Engineer: The target is a predicted beta-glucosidase, Psu2, from Rahnella, or possibly one domain of it: MRSLKISSAVIYFMAKGEKLTRQQVFGQQGNPVYAIWPLGRKWGVAYHDGKRWVSLSYIPLISERDAYDCLICHYYSKF

The starting binder is an antibody Fv: VH: QVQLVQSGAEVKKPGASVKVSCKAFGYTSLTVAIHWVRQAPGQGLEWVGWILPVGGQTRYAQKFQGRVTMTRDTSISTAYMELSRLRSDDTAVYYCARDHELQAHTMESWGQGTMVTVSS VL: DIQMTQSPSSVSASVGDRVTIACQASQYIKNDLNWYQQRPGKAPQLLIYAASTLHSGVPSRFSGSGSGTDFTLTINSLQPEDFATYYCQQRNKLPLTFGGGTKLEIK

The predicted pose of the binder on its target:
């Protein structure tokens, strides 16, 4: 599983069938956690607000790049 | 390396508007914010706001809300800041600055600055 | 808004000296602090981000420390090109805010 840090936020790029561990989600010292994952031929994107996952798109996105762009827009809007 | 080049100095009367441009040269990601920061003569730095080119989203410091508009044209790698209803205390050098690729709100590359003078 | 207080407002020092500049945030900001150098007549330049990480190309005589509310920039073995004004900036919360600056003058 690939990951990237932007400032203190962690972004997980999940492959098909991968799952995040409790440490990956909650071991980030309260810093934002994001995930991008495949949904068939499209892509899901969400952030973890410390209690639950919040999807950043009502429908799956066409590409991984679109999911990433959506995530970055959300990050800058929140922080 | 990214280089930011700003438009030239402006002299304006109170009540006018000014629009400053900031063109990026070199490799530039659309997912990196462009900030505007001003510096009055002999004074410190003051953040005006930012624009994120990929979506065009903006955030402004409250004191500029309603007077500032930040835009961009991604086809020419250029960001703009327009400040309206100018007054003498808007006299400053206006800098654009581009974030670090991996560090949000961390202004890595700066333009040379644009002097805006507002006088009667 | 988060107020950033720098001290001293100015300092005179000699080449080779060790200089320390303080920056204090009005509330807890973790390590969300950047340092900039501005030479006379020039745009600011990034020195340090995340309190202690040296930006690429910055000489190792510069170092940053601190977390929470109290932060320090240290210049070891001051050089003539270090004559400049130094600003801290918090990135924890919008609006982004800068310290008032510390002017470093060479004796």

Where do they meet?

Analyst: Mainly along the target helix from Tyr68 to Ser77. Target Tyr76 is surrounded by VH Ala33, Trp50, Leu52, Ala104 and His105, and hydrogen-bonds to VH Asp99. CDR-H3 also reaches the target's strand residue Leu4 and loop residues Ser7 and Phe79. Numbering is sequential along each chain. All structures and binding effects here are computed predictions, not measurements.

Engineer: How does VH L102G with A104S look for binding?

Analyst: Poor; predicted binding deteriorates sharply. In CDR-H3, VH Leu102 rests on target Leu4 and pairs backbones with Ser7, while VH Ala104 meets target Tyr75 and Tyr76. The candidate has no reliable placement, so lost nonpolar contact and a looser loop are only possible causes.

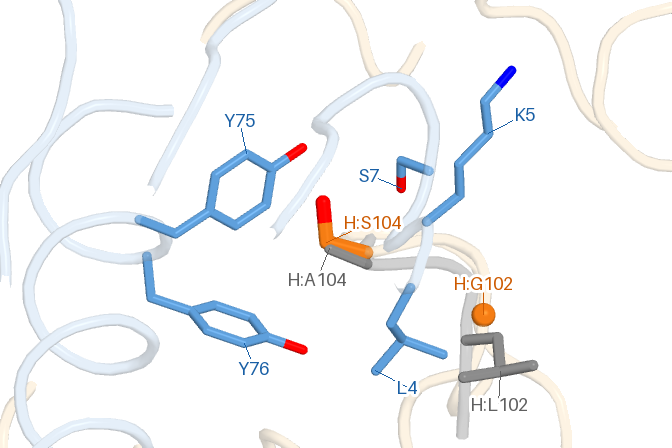
VH A104S and L102G are overlaid on the earlier pose near target Leu4, Ser7, Tyr75 and Tyr76, with old side chains gray, new ones orange and target residues blue. Each close-up shows one of several predicted models, with close polar atoms joined by dashes; a bond that most other predictions lack is treated as absent in the text.

Engineer: I need at least the starting design's binding. Does VH A104D with VL R91L and L94F clear that bar?

Analyst: No, it is predicted to fall far short, with no dependable binding geometry. VL Arg91 and Leu94, in CDR-L3, only graze target Ser7 and Phe79 respectively. Aspartate at VH 104 would put a charge against the target's two tyrosines, which may be costly.

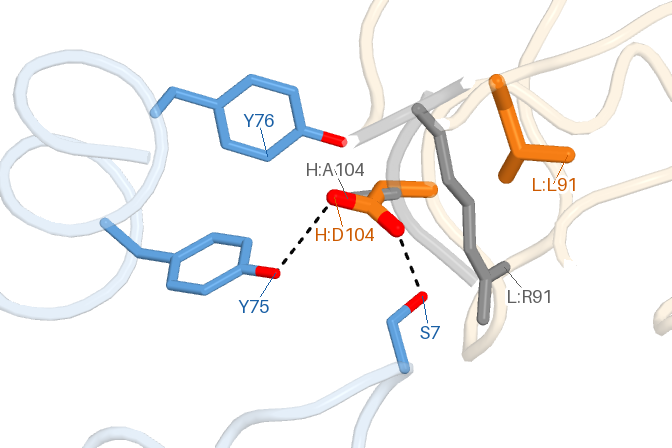
VH A104D and VL R91L appear with target Ser7, Tyr75 and Tyr76.

Engineer: Is VH A104P with H105Y bad news for binding?

Analyst: No, it's good news: predicted binding improves, and this becomes the current lead. VH Pro104 gives up alanine's backbone hydrogen bond to target Ser7, keeps Tyr75 and Tyr76, and adds Ile6. VH Tyr105, like histidine, lies against target Tyr76 and Phe79 and bonds to the latter's backbone. Elsewhere, VH Gln57 trades packing on target Cys73 for a bond to its backbone, and VH Thr31 leaves target Tyr68. Proline may stiffen the loop while adding nonpolar surface, but neither substitution is isolated.

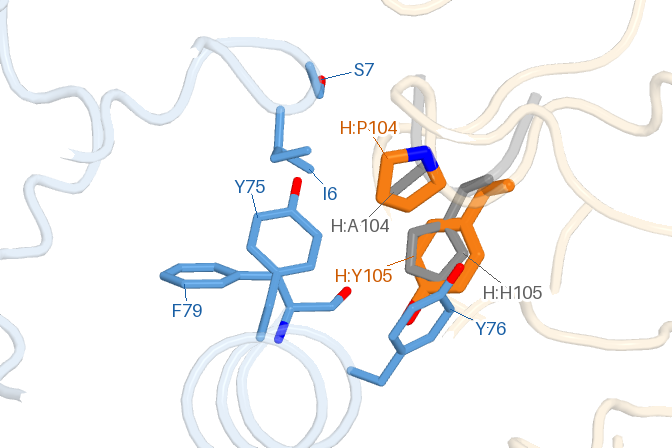
VH A104P and H105Y appear with target Ile6, Ser7, Tyr75, Tyr76 and Phe79.

Engineer: How do VH W50V and VL R91L affect the thermodynamic favourability of binding?

Analyst: It drops steeply in the prediction, and the interface becomes uncertain. VH Trp50 in CDR-H2 offers target Tyr76 a broad ring that valine probably cannot replace, though the change to VL Arg91, near target Ser7, may contribute.

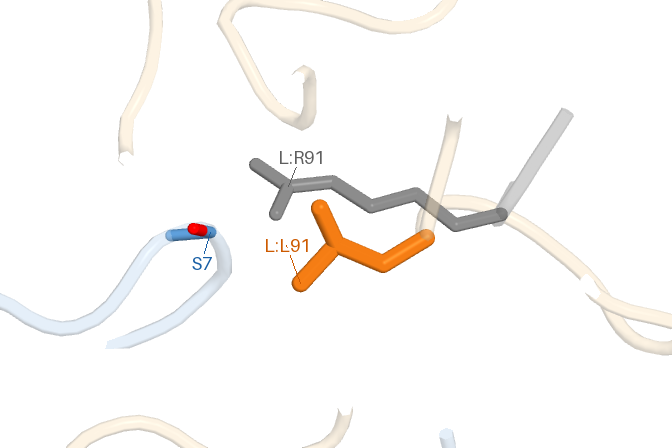
VL R91L appears with target Ser7.

Engineer: How do VH L52Y and Y105M look with VL K30H?

Analyst: Poor; modelled binding is much weaker, with no trustworthy arrangement. VH Leu52 in CDR-H2 fits against target Ile72, Cys73 and Tyr76, where tyrosine may be too bulky. Methionine removes a ring beside target Tyr76 and Phe79. In the current lead, VL Lys30 only brushes target Ser8 and Asn31.

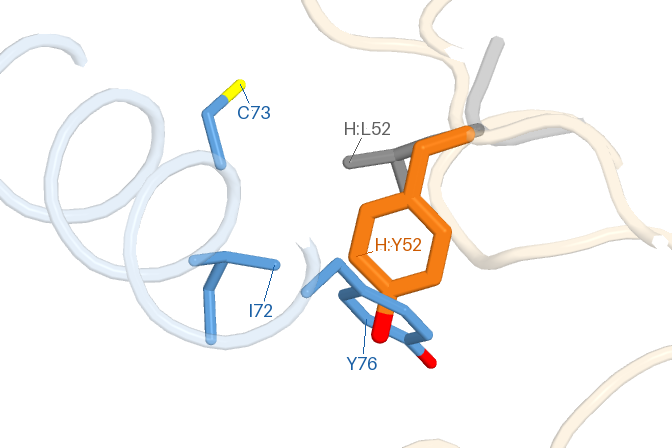
VH L52Y is overlaid on the earlier pose near target Ile72, Cys73 and Tyr76.

Engineer: Does VH L52F with E101G at least match the current lead?

Analyst: No, its predicted binding falls far short, and its contacts are unresolved. Phenylalanine may crowd the helix face that leucine fits. VH Glu101 has no consistent target contact, but glycine there could loosen CDR-H3.

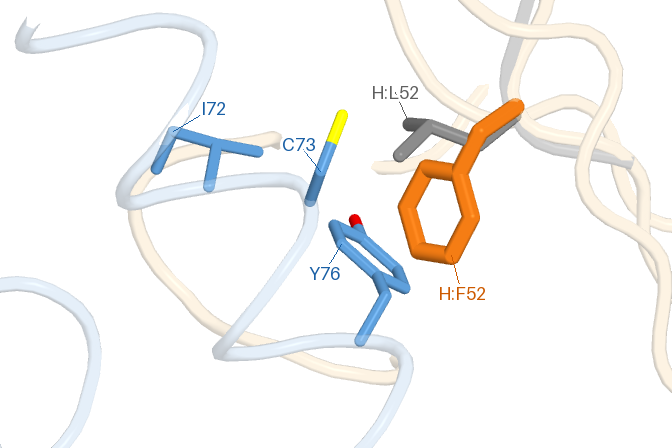
VH L52F is overlaid on the earlier pose near target Ile72, Cys73 and Tyr76.

Engineer: Are VH S29G, P104G and Y105F bad news?

Analyst: Yes, very bad for predicted binding. In the current lead, VH Ser29 in CDR-H1 hydrogen-bonds to target Arg65, and VH Pro104 nestles against target Ile6, Tyr75 and Tyr76. Glycines remove both side chains and may add flexibility, while Y105F removes just a hydroxyl. No clear complex emerges, and the effects cannot be separated.

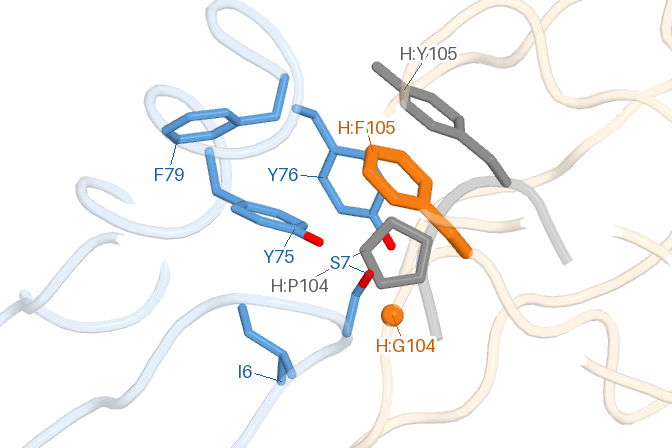
VH Y105F and P104G appear with target Ile6, Tyr75, Tyr76 and Phe79.

Engineer: What happens to the favourability of binding with VH L52F and L102Q?

Analyst: It is computed to go far down, leaving the placement doubtful. Another ring at VH 52 accompanies a loss, suggesting limited room against the helix. Polar glutamine may also suit target Leu4 less well than leucine does.

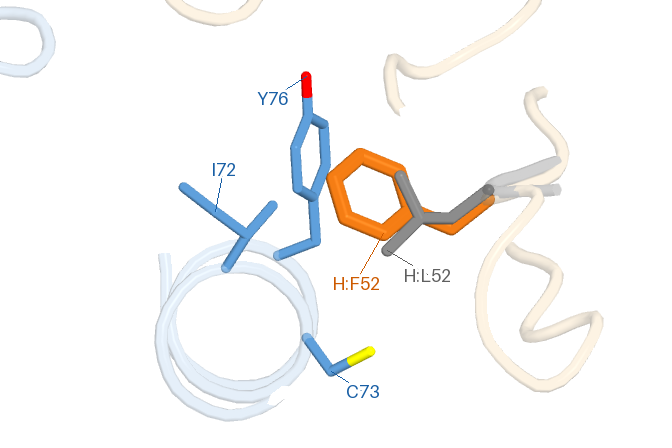
VH L52F is superimposed on the earlier pose beside target Ile72, Cys73 and Tyr76.

Engineer: How do VH W50V, D99M and P104W look?

Analyst: Poor; expected binding deteriorates greatly, without a credible docking. All three original residues touch target Tyr76. Valine shrinks one wall around it, methionine cannot reproduce aspartate's hydrogen bond, and tryptophan may overfill proline's space.

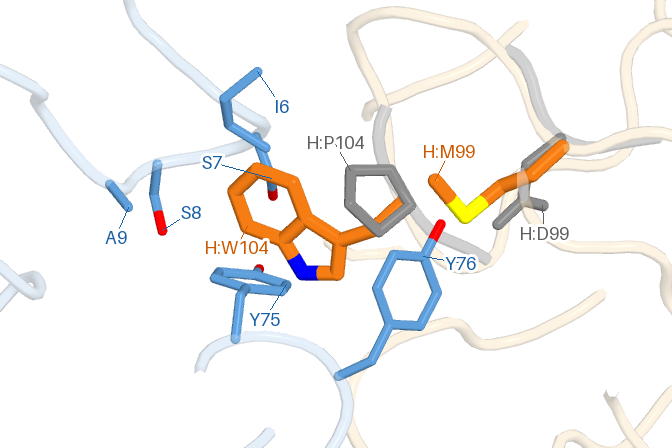
VH P104W and D99M are overlaid on the earlier pose near target Ile6, Ser7, Tyr75 and Tyr76.

Engineer: Does VH P104L with VL R91K clear the bar set by the current lead?

Analyst: No, it is predicted to fall far short. Yet VH Leu104 keeps target Ile6, Tyr75 and Tyr76 and restores the backbone hydrogen bond to Ser7, which VL Lys91 also bonds to. VH Val54 loses its contact with target Asp69. These contacts hardly explain so large a loss; loop shape may matter.

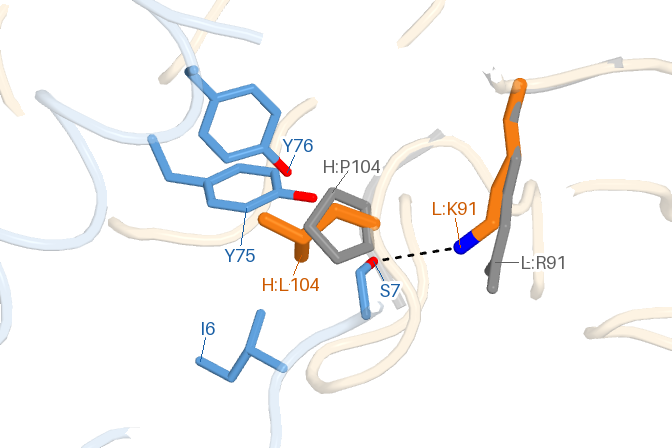
VH P104L and VL R91K appear with target Ile6, Ser7, Tyr75 and Tyr76.

Engineer: Do VH T31K, Q57K and Y105F spell bad news?

Analyst: Yes, predicted binding is far worse, and the binder's position is unclear. In the current lead, VH Thr31 in CDR-H1 hydrogen-bonds to target Arg65 and touches Asp69 and Ile72. Lysine there may be too long or repel Arg65, while lysine at VH 57 could disrupt the bond to target Cys73. VH 105 stays aromatic.

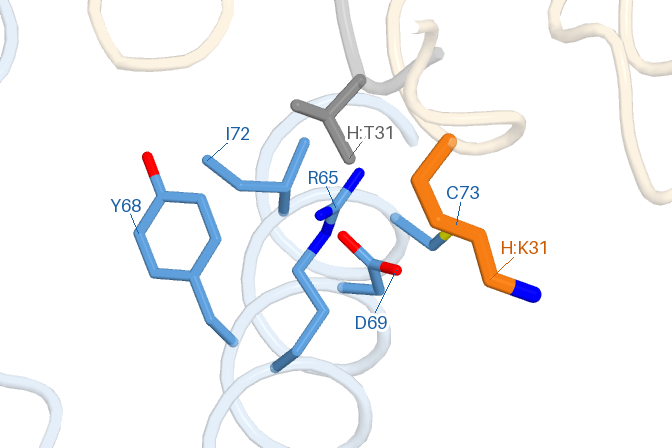
VH T31K appears with target Arg65, Tyr68, Asp69 and Ile72.

Engineer: How is binding favourability affected by VH S29R, A33R and L52I?

Analyst: It falls heavily in the prediction, with no settled interface. Arginine at VH 29 would face target Arg65, a like charge, and at VH 33 would bring a long, charged chain against target Tyr76. Isoleucine branches earlier than leucine and may fit the helix differently. Any could contribute.

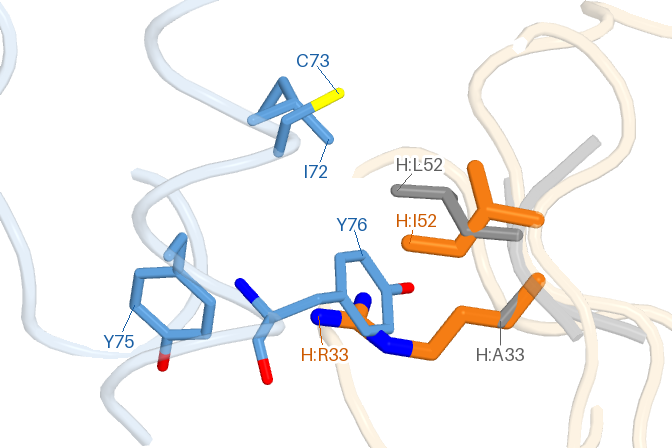
VH L52I and A33R are overlaid on the earlier pose near target Ile72, Cys73, Tyr75 and Tyr76.

Engineer: How do VH T31N, A33R and R59K look for binding?

Analyst: Poor; computed binding is far weaker, and new contacts cannot be assigned. Arginine beside target Tyr76 is again a suspect, though asparagine also removes threonine's methyl group near target Ile72. VH Arg59 in CDR-H2 only skims target Tyr76 and Ser77 in the current lead.

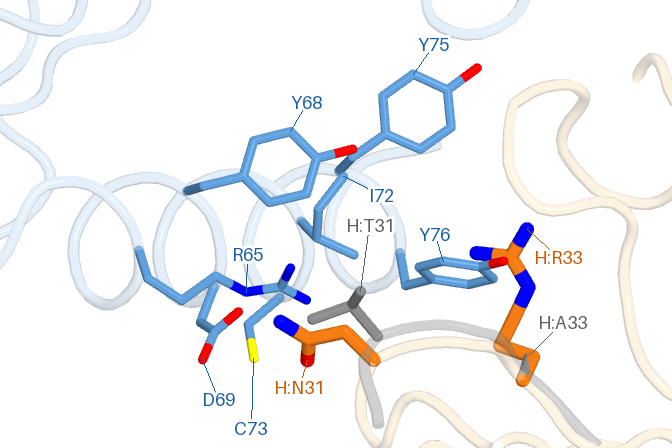
VH T31N and A33R are overlaid on the earlier pose near target Arg65, Asp69, Ile72 and Tyr76.

Engineer: Is the candidate with VH T31I, W50V and R59Y at least as good as the current lead?

Analyst: No, it is predicted to be far worse and has no convincing orientation. Isoleucine lacks a hydroxyl to offer target Arg65, valine again removes the ring against target Tyr76, and tyrosine replaces a charge at the rim. The repeated losses with W50V suggest, without proving, that tryptophan matters.

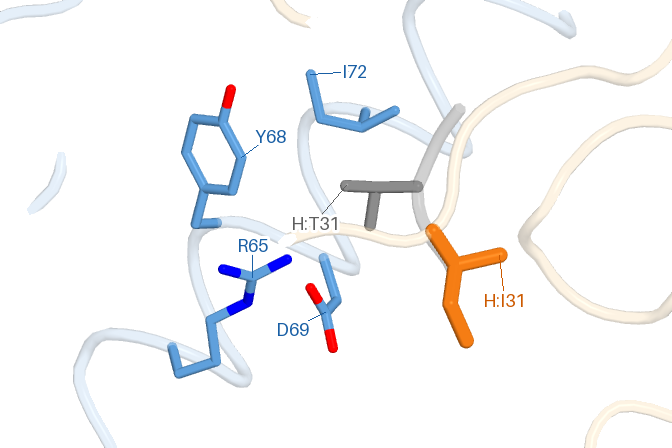
VH T31I is overlaid on the earlier pose near target Arg65, Tyr68, Asp69 and Ile72.

Engineer: Are VH T31W, L102V and Q103S bad news for binding?

Analyst: Yes, modelled binding is much poorer, and the geometry is unreliable. Tryptophan may crowd target Asp69 and Ile72, and the shorter valine may not reach target Leu4. VH Gln103 has only a glancing contact with target Ser7 to lose.

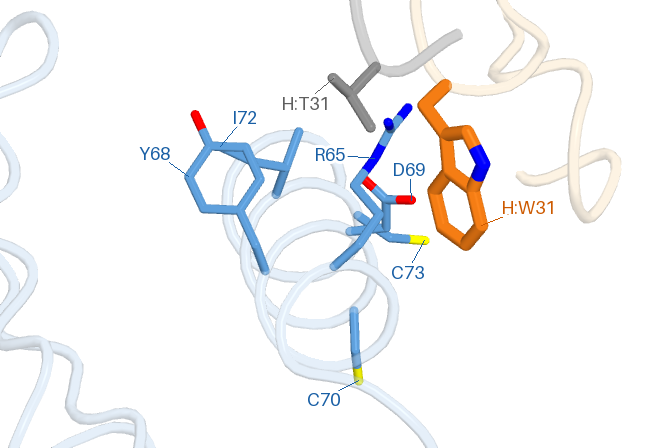
VH T31W appears with target Arg65, Tyr68, Asp69 and Ile72.

Engineer: How do VH A33L, Q57M and Y105F affect the favourability of binding?

Analyst: It rises greatly in the prediction, making this the current lead. VH Leu33 meets target Tyr76 with a larger nonpolar side chain. VH Met57 exchanges the bond to target Cys73 for packing against Tyr76 and Ser77. VH Phe105 keeps target Tyr76 and Phe79 but loses the bond to Phe79's backbone. VH Arg59 now bonds to that backbone and lies against the residue, and VH Thr31 regains target Tyr68.

VH Asp99 loses its hydrogen bond to target Tyr76, so a fuller nonpolar enclosure may outweigh the polar losses. No substitution earns sole credit, and Y105F also appears in two much weaker candidates.

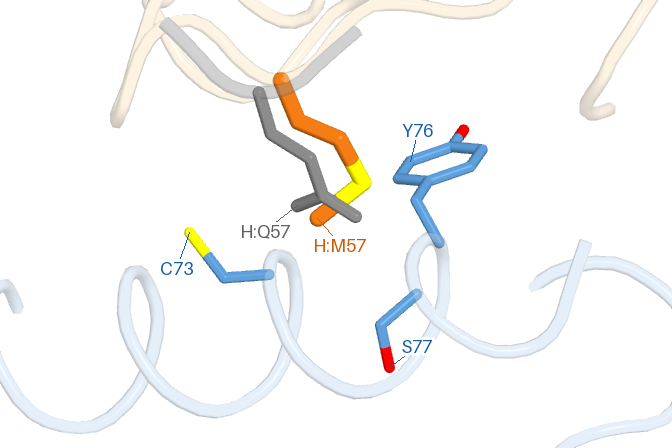
VH Q57M appears with target Cys73, Tyr76 and Ser77.

Engineer: How do VH T31N, L33P and L102G look?

Analyst: Poor; predicted binding deteriorates sharply. VH Asn31 keeps target Tyr68 and Ile72 and hydrogen-bonds to Asp69, and VH Pro33 still touches target Tyr76. VH Gly102, however, loses both the packing on target Leu4 and the backbone pairing with Ser7, merely brushing Lys5 through Ser7. That is the clearest visible loss, though the other substitutions may contribute.

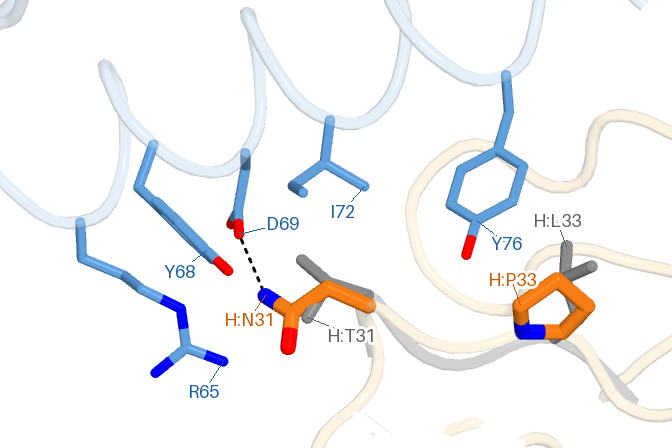
VH T31N and L33P appear with target Tyr68, Asp69, Ile72 and Tyr76.

Engineer: Which design is best overall?

Analyst: The one carrying VH A33L, Q57M, A104P and H105F, which has a confidently modelled interface and is predicted to bind far better than the start: VH: QVQLVQSGAEVKKPGASVKVSCKAFGYTSLTVLIHWVRQAPGQGLEWVGWILPVGGMTRYAQKFQGRVTMTRDTSISTAYMELSRLRSDDTAVYYCARDHELQPFTMESWGQGTMVTVSS VL: DIQMTQSPSSVSASVGDRVTIACQASQYIKNDLNWYQQRPGKAPQLLIYAASTLHSGVPSRFSGSGSGTDFTLTINSLQPEDFATYYCQQRNKLPLTFGGGTKLEIK

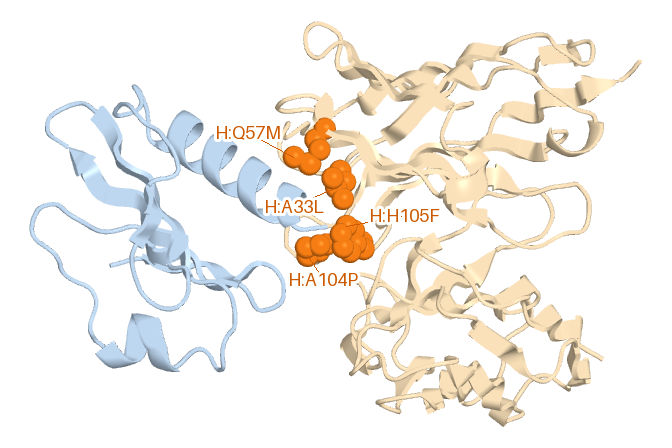
The whole final complex shows the target in pale blue and the binder in pale orange, with side chains that differ from the start as orange spheres.

Engineer: What does this target want from a binder?

Analyst: The predictions favour a nonpolar enclosure for target Tyr76: aromatic VH Trp50 and Phe105, aliphatic VH Leu33 and Leu52, flexible VH Met57 and compact VH Pro104. Along the helix, they favour small VH Thr31 against target Tyr68, Asp69 and Ile72, with VH Val54 also meeting Asp69. VH Leu102 supplies nonpolar contact with target Leu4 and backbone pairing with Ser7. At the edge, VH Arg59 hydrogen-bonds to the backbones of target Ser77 and Phe79, and VL Leu94 rests against Phe79.

They argue against glycine in CDR-H3, rings at VH 52, shrinking VH Trp50, charge at VH 33 or 104, and bulk at VH 31 or 104. Each caution is an inference, because every candidate combines substitutions. Overall, predicted binding seems to follow well-fitted packing more closely than added hydrogen bonds.